Substitutions in a minibinder against a Phenylobacterium amino acid transporter

An asparagine just past the end of a helix stands out on the target, an amino acid transporter from Phenylobacterium, offering hydrogen bonds beside a largely nonpolar surface. The binder has 63 residues, with two helices and a trailing loop.

Target sequence, possibly one domain of the protein: MVKSAINADLAATLDLVAAGCAGLRDDWWVFGGAGMALAGAPGLSPPDVDLIVSERDAAQLIALWNAQLETGGASPLFRSKIFAKADIGPLPVEIMAGFEVREPHGWSPVWPSTRQAVERPGGTLFIPTPAEQAQICRRFGRPKDLARLPALEALI

Starting binder: QEILTEEEKKEIIEIYKEAGEFVISRYKNGKISKEQAEERLENLKKMLLFVLTKKSIEAGASK

Here is the predicted structure of the unmutated complex.
Amino acid sequence: MVKSAINADLAATLDLVAAGCAGLRDDWWVFGGAGMALAGAPGLSPPDVDLIVSERDAAQLIALWNAQLETGGASPLFRSKIFAKADIGPLPVEIMAGFEVREPHGWSPVWPSTRQAVERPGGTLFIPTPAEQAQICRRFGRPKDLARLPALEALI
Amino acid sequence: QEILTEEEKKEIIEIYKEAGEFVISRYKNGKISKEQAEERLENLKKMLLFVLTKKSIEAGASK
């Protein structure tokens, strides 16, 4: 029973994301809770769809979706050169370029080295492999990131 | 990312110029109205200004 991993709101949003991202020029990923759900992790109800994209592809999506600069939601752990929100479907889509995480020795890029295709009715989506998503959860280290590890590791 | 080099500024300007050209193309091809095109071009200009004044945006914890 994999239906519980991708609820109707997430599914509709992901299909619109796939369609909008089909023309991007660089590698891109669905990330965060939506990326884990696409990998097959059960029991997730992500409140949004997070995208990691290049700077030029972020500008392209901002133009395509009229995405708005996202300010607020401050976190000492994360920063981006571009952070924008688009309201194209039931869930908000968050666009991040130049995305970095704070590690003991400074800010480090979060740019996946693996890329796995997931086909949906709206087109192809890309995610990091479950192993890389688990590795990223360890880098982030928040209680909620660590809580995601068992489900991701079961998929490796 | 505190201070942008002149080369970085030029690259960012070119990126947003290309995005604006995309908006204009969609208007010319009947995909969006004139009003939608004007709104998107203004939004791109605001985003360009924000990026050029160089403030890292904290991504929030919703992931």

All structures and outcomes here come from computation, and none is measured. Each mutant is compared with the working design, the best so far, which is initially the starting binder. Substitutions are always in the binder, and target residues are identified as such.

1. Does tyrosine in place of Glu58 confer improved recognition of the target? Result: No, predicted recognition is essentially unaffected. In the trailing loop, glutamate touches target Ala74 and hydrogen bonds to the backbone of target Ser75. Tyrosine instead engages target Thr71, Gly72 and Ser80, while binder Ile57 loses its hold on target Leu69, Ser80 and Phe83. The gains and losses may cancel.

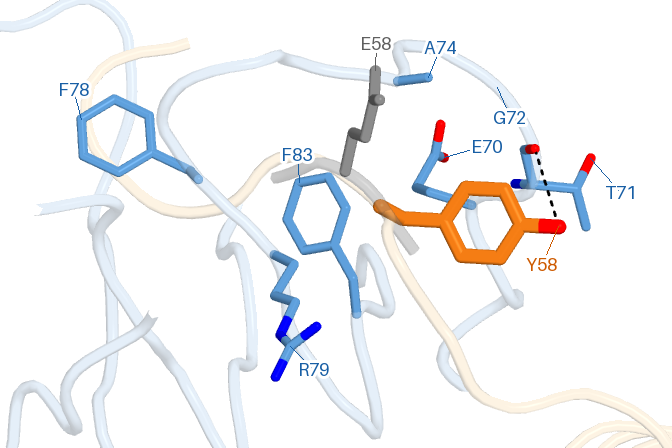
Tyrosine (new, orange) in place of Glu58 (old, gray), with target Thr71, Gly72 and Ala74 in blue. Dashes in these pictures mark polar contacts in a single prediction; only those that persist from model to model count as bonds in the text.

2. If we put glutamate in place of Asn43, do we lose affinity? Result: Yes, predicted affinity falls sharply. From the second helix, Asn43 hydrogen bonds to target Asn66 and the backbone of target Ala67. The mutant cannot be placed reliably on the target. Glutamate adds a charge and cannot donate hydrogen bonds as an amide does, which may explain the loss.

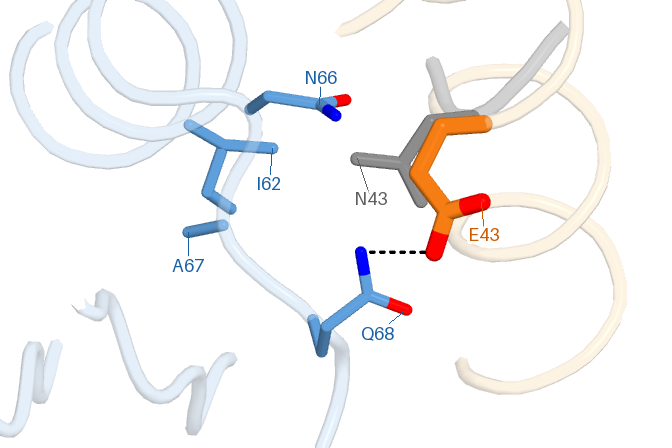
Glutamate in place of Asn43, with target Asn66 and Ala67.

3. Do glutamate in place of Gln1, histidine in place of Glu39 and methionine in place of Phe50 together favour or disfavour binding? Result: They strongly disfavour predicted binding. Gln1 has no lasting contact, Glu39 hydrogen bonds to target Asn66, and Phe50 rests against target Leu69. No dependable complex emerges for the mutant. The two second-helix substitutions are the likelier causes, but neither is tested alone.

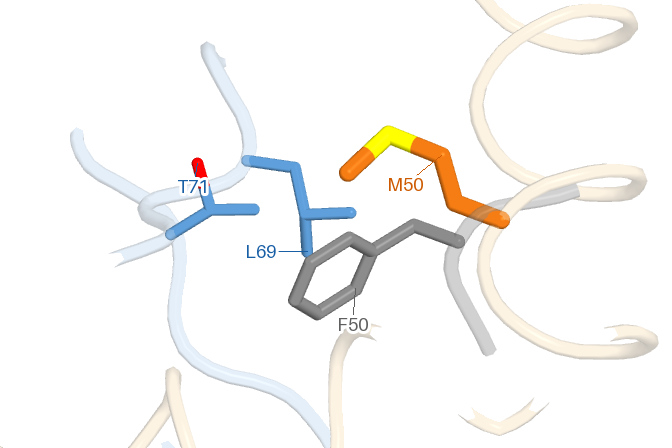
Methionine in place of Phe50, with target Leu69 and Thr71.

4. What happens to binding when the binder carries valine in place of Ala19? Result: Binding is predicted to deteriorate greatly. Ala19, in the first helix, sits against Ala59 of the target helix. The mutant's position on the target is uncertain, perhaps because a branched side chain cannot fit where the helices approach so closely.

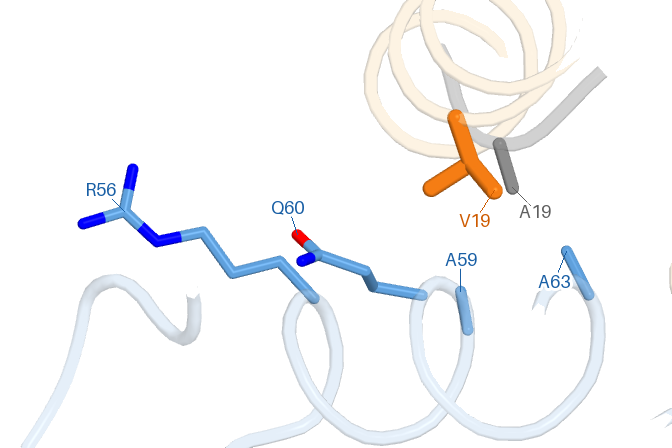
Valine in place of Ala19, with target Ala59, Gln60 and Ala63.

5. Is the mutant with isoleucine in place of Met47 a stronger binder? Result: Yes, it is predicted to be stronger. Both side chains reach from the second helix to target Ile62 and Leu69, but the less flexible isoleucine may fit this nonpolar patch more snugly. Elsewhere, binder Arg26 now meets target Leu64, and binder Ala59 meets target Phe83. This mutant becomes the working design.

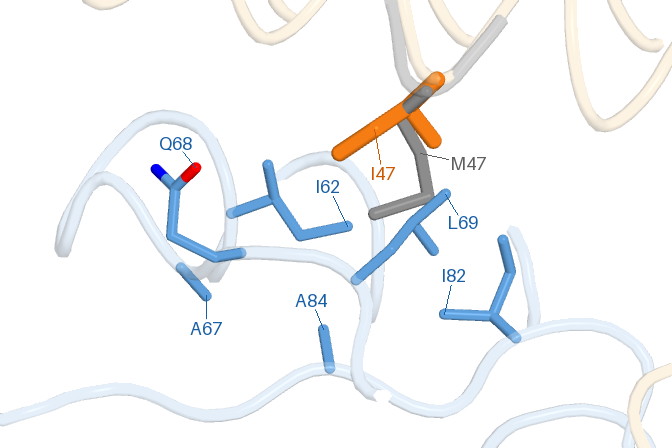
Isoleucine in place of Met47, with target Ile62 and Leu69.

6. Does glutamate in place of Ser56 improve recognition of the target? Result: No, modelled recognition is about the same. Serine lies against target Arg79, and glutamate adds a salt bridge to it. However, binder Ala59 shifts from target Phe83 to target Phe78, Arg79 and Phe99, and binder Arg26 and Lys63 lose contacts. These shifts may offset the charge pair, and Ser56 stays.

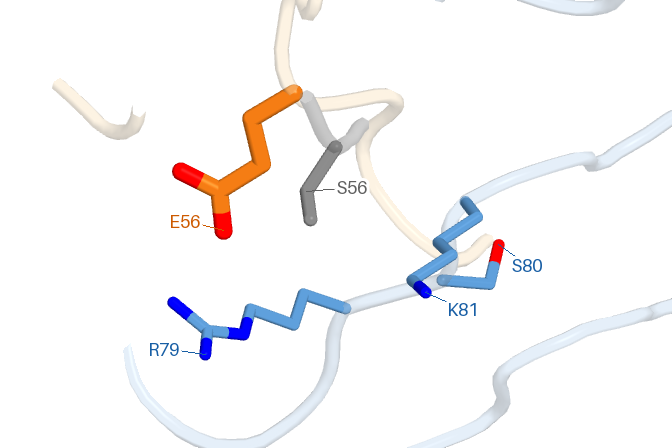
Glutamate in place of Ser56, with target Arg79, Ser80 and Lys81.

7. With alanine in place of Glu18, lysine in place of Arg26 and leucine in place of Ala59, do we lose affinity? Result: Yes, computed affinity drops steeply. In the working design, Glu18 forms a salt bridge with target Arg25, Arg26 touches target Leu64, and binder Ala59 lies against target Phe83 while pairing backbones with target Phe78. The mutant has no trustworthy bound arrangement. A lost salt bridge or a crowded loop could be responsible, but the effects cannot be separated.

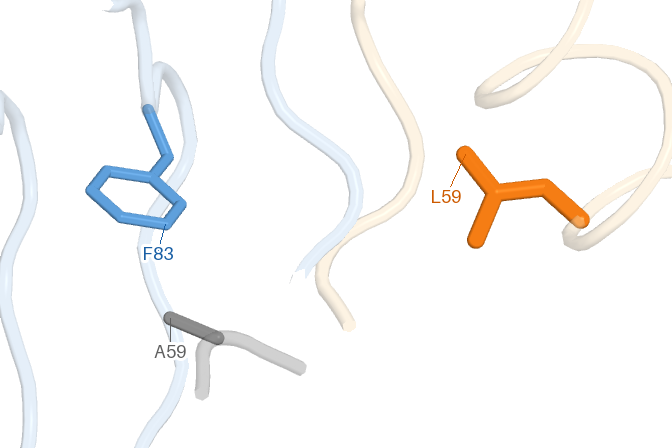
Leucine in place of Ala59, overlaid on the earlier design's pose, with target Phe83.

8. Does arginine in place of Glu18 favour or disfavour binding? Result: It heavily disfavours predicted binding. The first helix loses its acidic partner for target Arg25, and the mutant finds no convincing placement. Repulsion between the two arginines is a plausible reason, on top of the missing salt bridge.

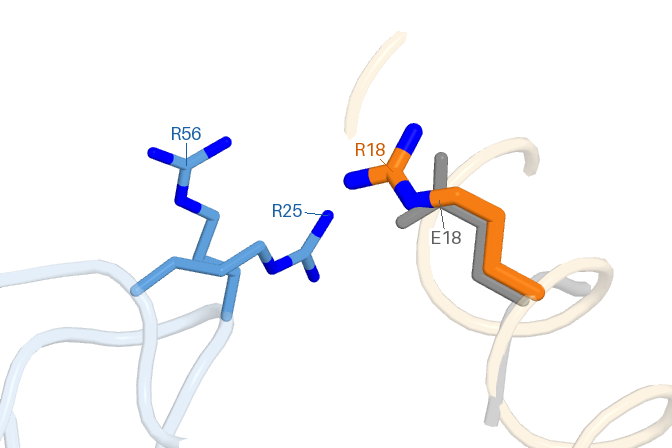
Arginine in place of Glu18, overlaid on the earlier design's pose, with target Arg25 and Arg56.

9. What happens to binding with isoleucine in place of Arg40? Result: Binding is expected to improve. Arginine, in the second helix, touches target Asn66 and hydrogen bonds to the backbone of target Leu64. Isoleucine gives up that bond, keeps the asparagine contact and adds target Ala63, while binder Lys63 leaves target Met96. A shorter side chain may sit better against this helix end. Ile40 joins the working design.

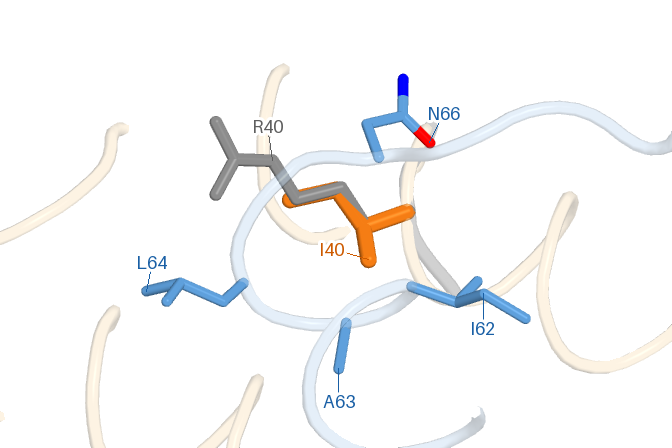
Isoleucine in place of Arg40, with target Ala63, Leu64 and Asn66.

10. Is the mutant with leucine in place of Ser62 a stronger binder? Result: No, it is predicted to bind about as well. Near the loop's end, serine only grazes target Asp48, Asp50 and Lys144. Leucine nestles among target Phe31, Phe78, Met96, Phe99 and Phe140, and its backbone hydrogen bonds to target Arg142. These added contacts leave the level outcome unexplained, and the working design is unchanged.

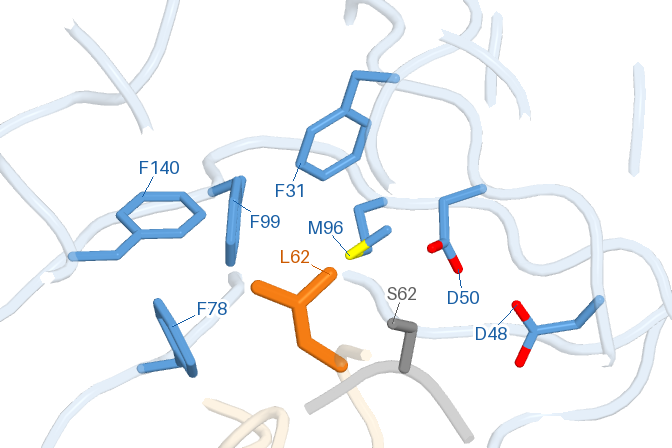
Leucine in place of Ser62, with target Phe31, Phe78, Phe99 and Phe140.

11. Do lysine in place of Ile12, glycine in place of Lys54 and leucine in place of Ser62 confer improved recognition? Result: Yes, predicted recognition improves. Ile12 has no steady partner, whereas lysine forms a salt bridge from the first helix to target Glu55. Position 54 makes no lasting contact either way, though glycine may let the loop turn more easily. Leucine again enters the phenylalanine cluster, with backbone hydrogen bonds to target Arg142 and Lys144, and binder Ile57 and Ala61 settle against target Phe83. Since leucine alone is neutral, the gain appears to need at least one of the other substitutions. All three are carried forward.

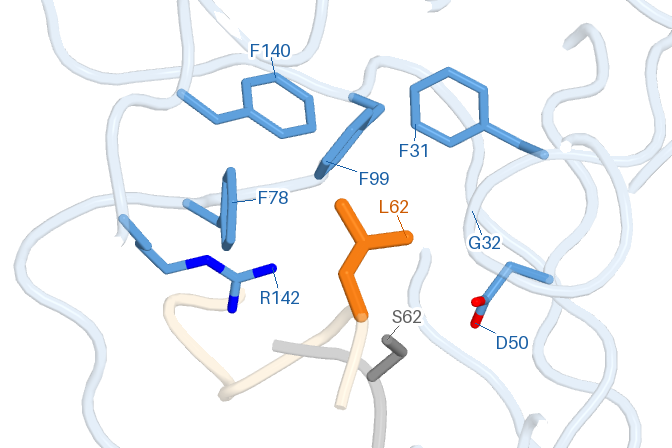
Leucine in place of Ser62, with target Phe31, Phe78, Phe99, Phe140 and Arg142.

12. If we put valine in place of Ile47, do we lose affinity? Result: No, modelled affinity is kept. Valine is one carbon smaller yet still reaches target Ile62 and Leu69, suggesting that either compact, branched side chain suits this patch. Ile47 remains.

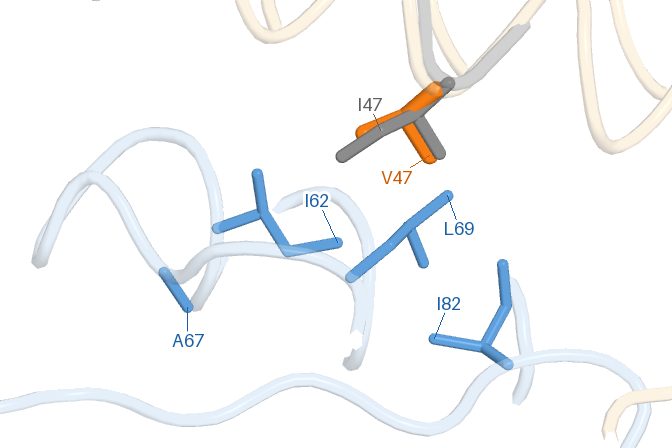
Valine in place of Ile47, with target Ile62 and Leu69.

13. Does phenylalanine in place of Leu62 favour or disfavour binding? Result: It is predicted to do neither. The ring occupies the same aromatic cluster and also reaches target Met96, but the backbone bond to target Lys144 disappears. Binder Glu58 and Ala59 gain contacts while Val51 and Ile57 lose some, apparently an even trade. Leu62 is retained.

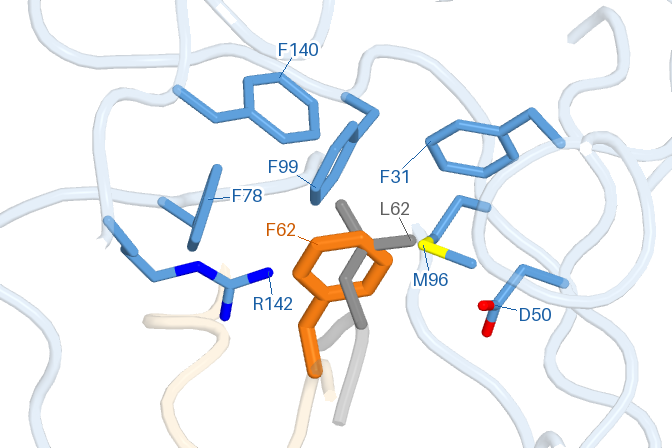
Phenylalanine in place of Leu62, with target Phe31, Phe78, Met96, Phe99 and Phe140.

14. What happens to binding when the binder carries histidine in place of Ile40? Result: Binding is expected to stay level. Both residues touch target Asn66, and histidine exchanges packing against target Ala63 for a hydrogen bond to its backbone. Being shorter than arginine may therefore matter more here than being nonpolar. Ile40 stays.

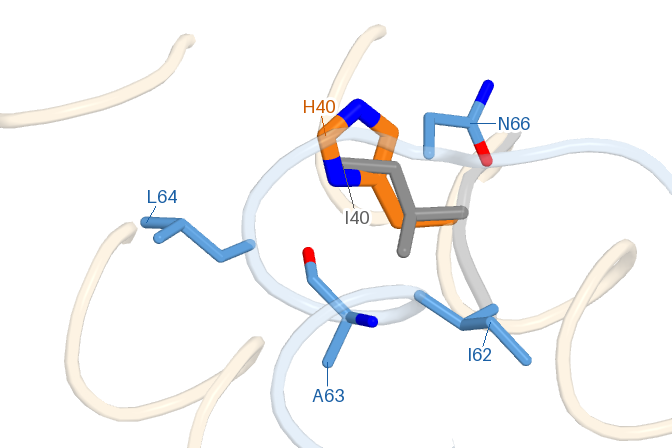
Histidine in place of Ile40, with target Ala63 and Asn66.

15. Is the mutant with glutamine in place of Arg26 a stronger binder? Result: No, its predicted binding is similar. Arginine by now only brushes target Leu64, as does glutamine, so the charge at this first-helix position seems to contribute little. Arg26 is kept.

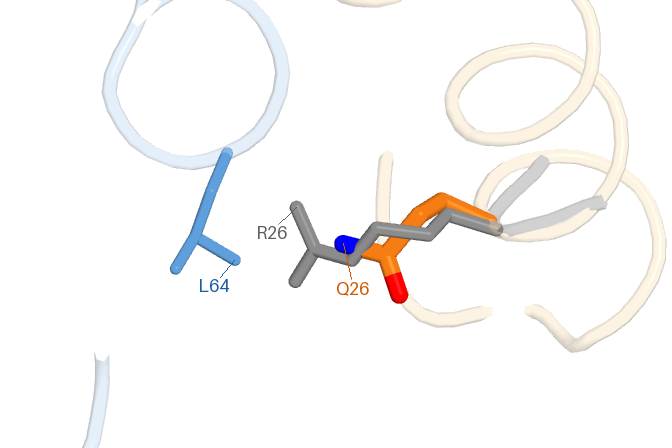
Glutamine in place of Arg26, with target Leu64.

16. Do arginine in place of Glu39, methionine in place of Leu44 and alanine in place of Glu58 improve recognition? Result: No, computed recognition hardly changes. Arginine loses glutamate's hydrogen bond to target Asn66, and methionine keeps leucine's contact with target Ala63 but not with target Ile62. Alanine simply rests on target Ala74, where glutamate pairs backbones with target Ala74 and Ser75. Binder Leu62 also loses its bond to target Lys144. The contacts do not explain why these losses are tolerated, and the substitutions are not adopted.

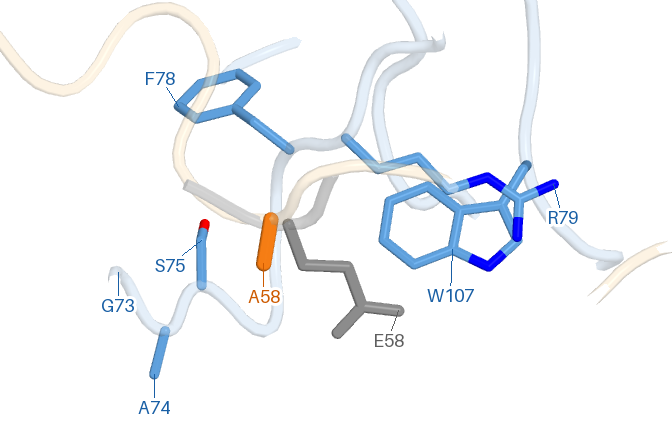
Alanine in place of Glu58, with target Ala74 and Ser75.

The best design overall is mutant 11, carrying Lys12, Ile40, Ile47, Gly54 and Leu62. Its interface is modelled with confidence, and it is predicted to bind far better than the starting binder.

Final sequence: QEILTEEEKKEKIEIYKEAGEFVISRYKNGKISKEQAEEILENLKKILLFVLTGKSIEAGALK

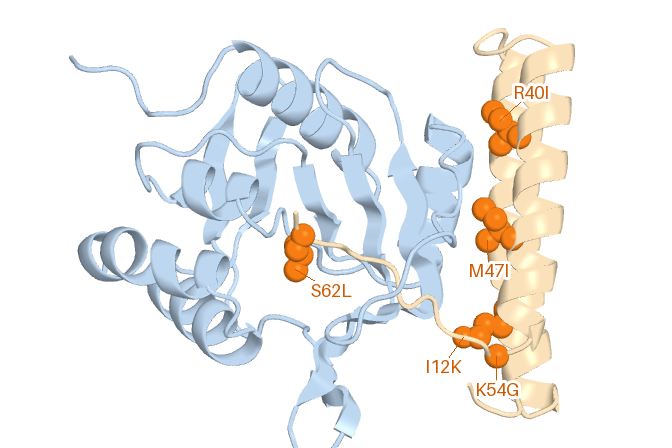
The final complex, with the target pale blue, the binder pale orange and side chains that differ from the start as orange spheres.

What does this target want from a binder? On the first helix, the predictions favour a small Ala19 against target Ala59 and an acidic Glu18 opposite target Arg25. On the second, they favour the amide of Asn43 beside target Asn66, isoleucine or histidine over arginine at 40, and isoleucine or valine at 47 against target Ile62 and Leu69. In the loop, leucine or phenylalanine at 62 fills the target's aromatic cluster, though a predicted gain appears only alongside Lys12 and Gly54. Positions 26, 56 and 58 tolerate the single substitutions tried. The predictions weigh most clearly against valine's extra bulk at 19, arginine's positive charge at 18 and glutamate at 43.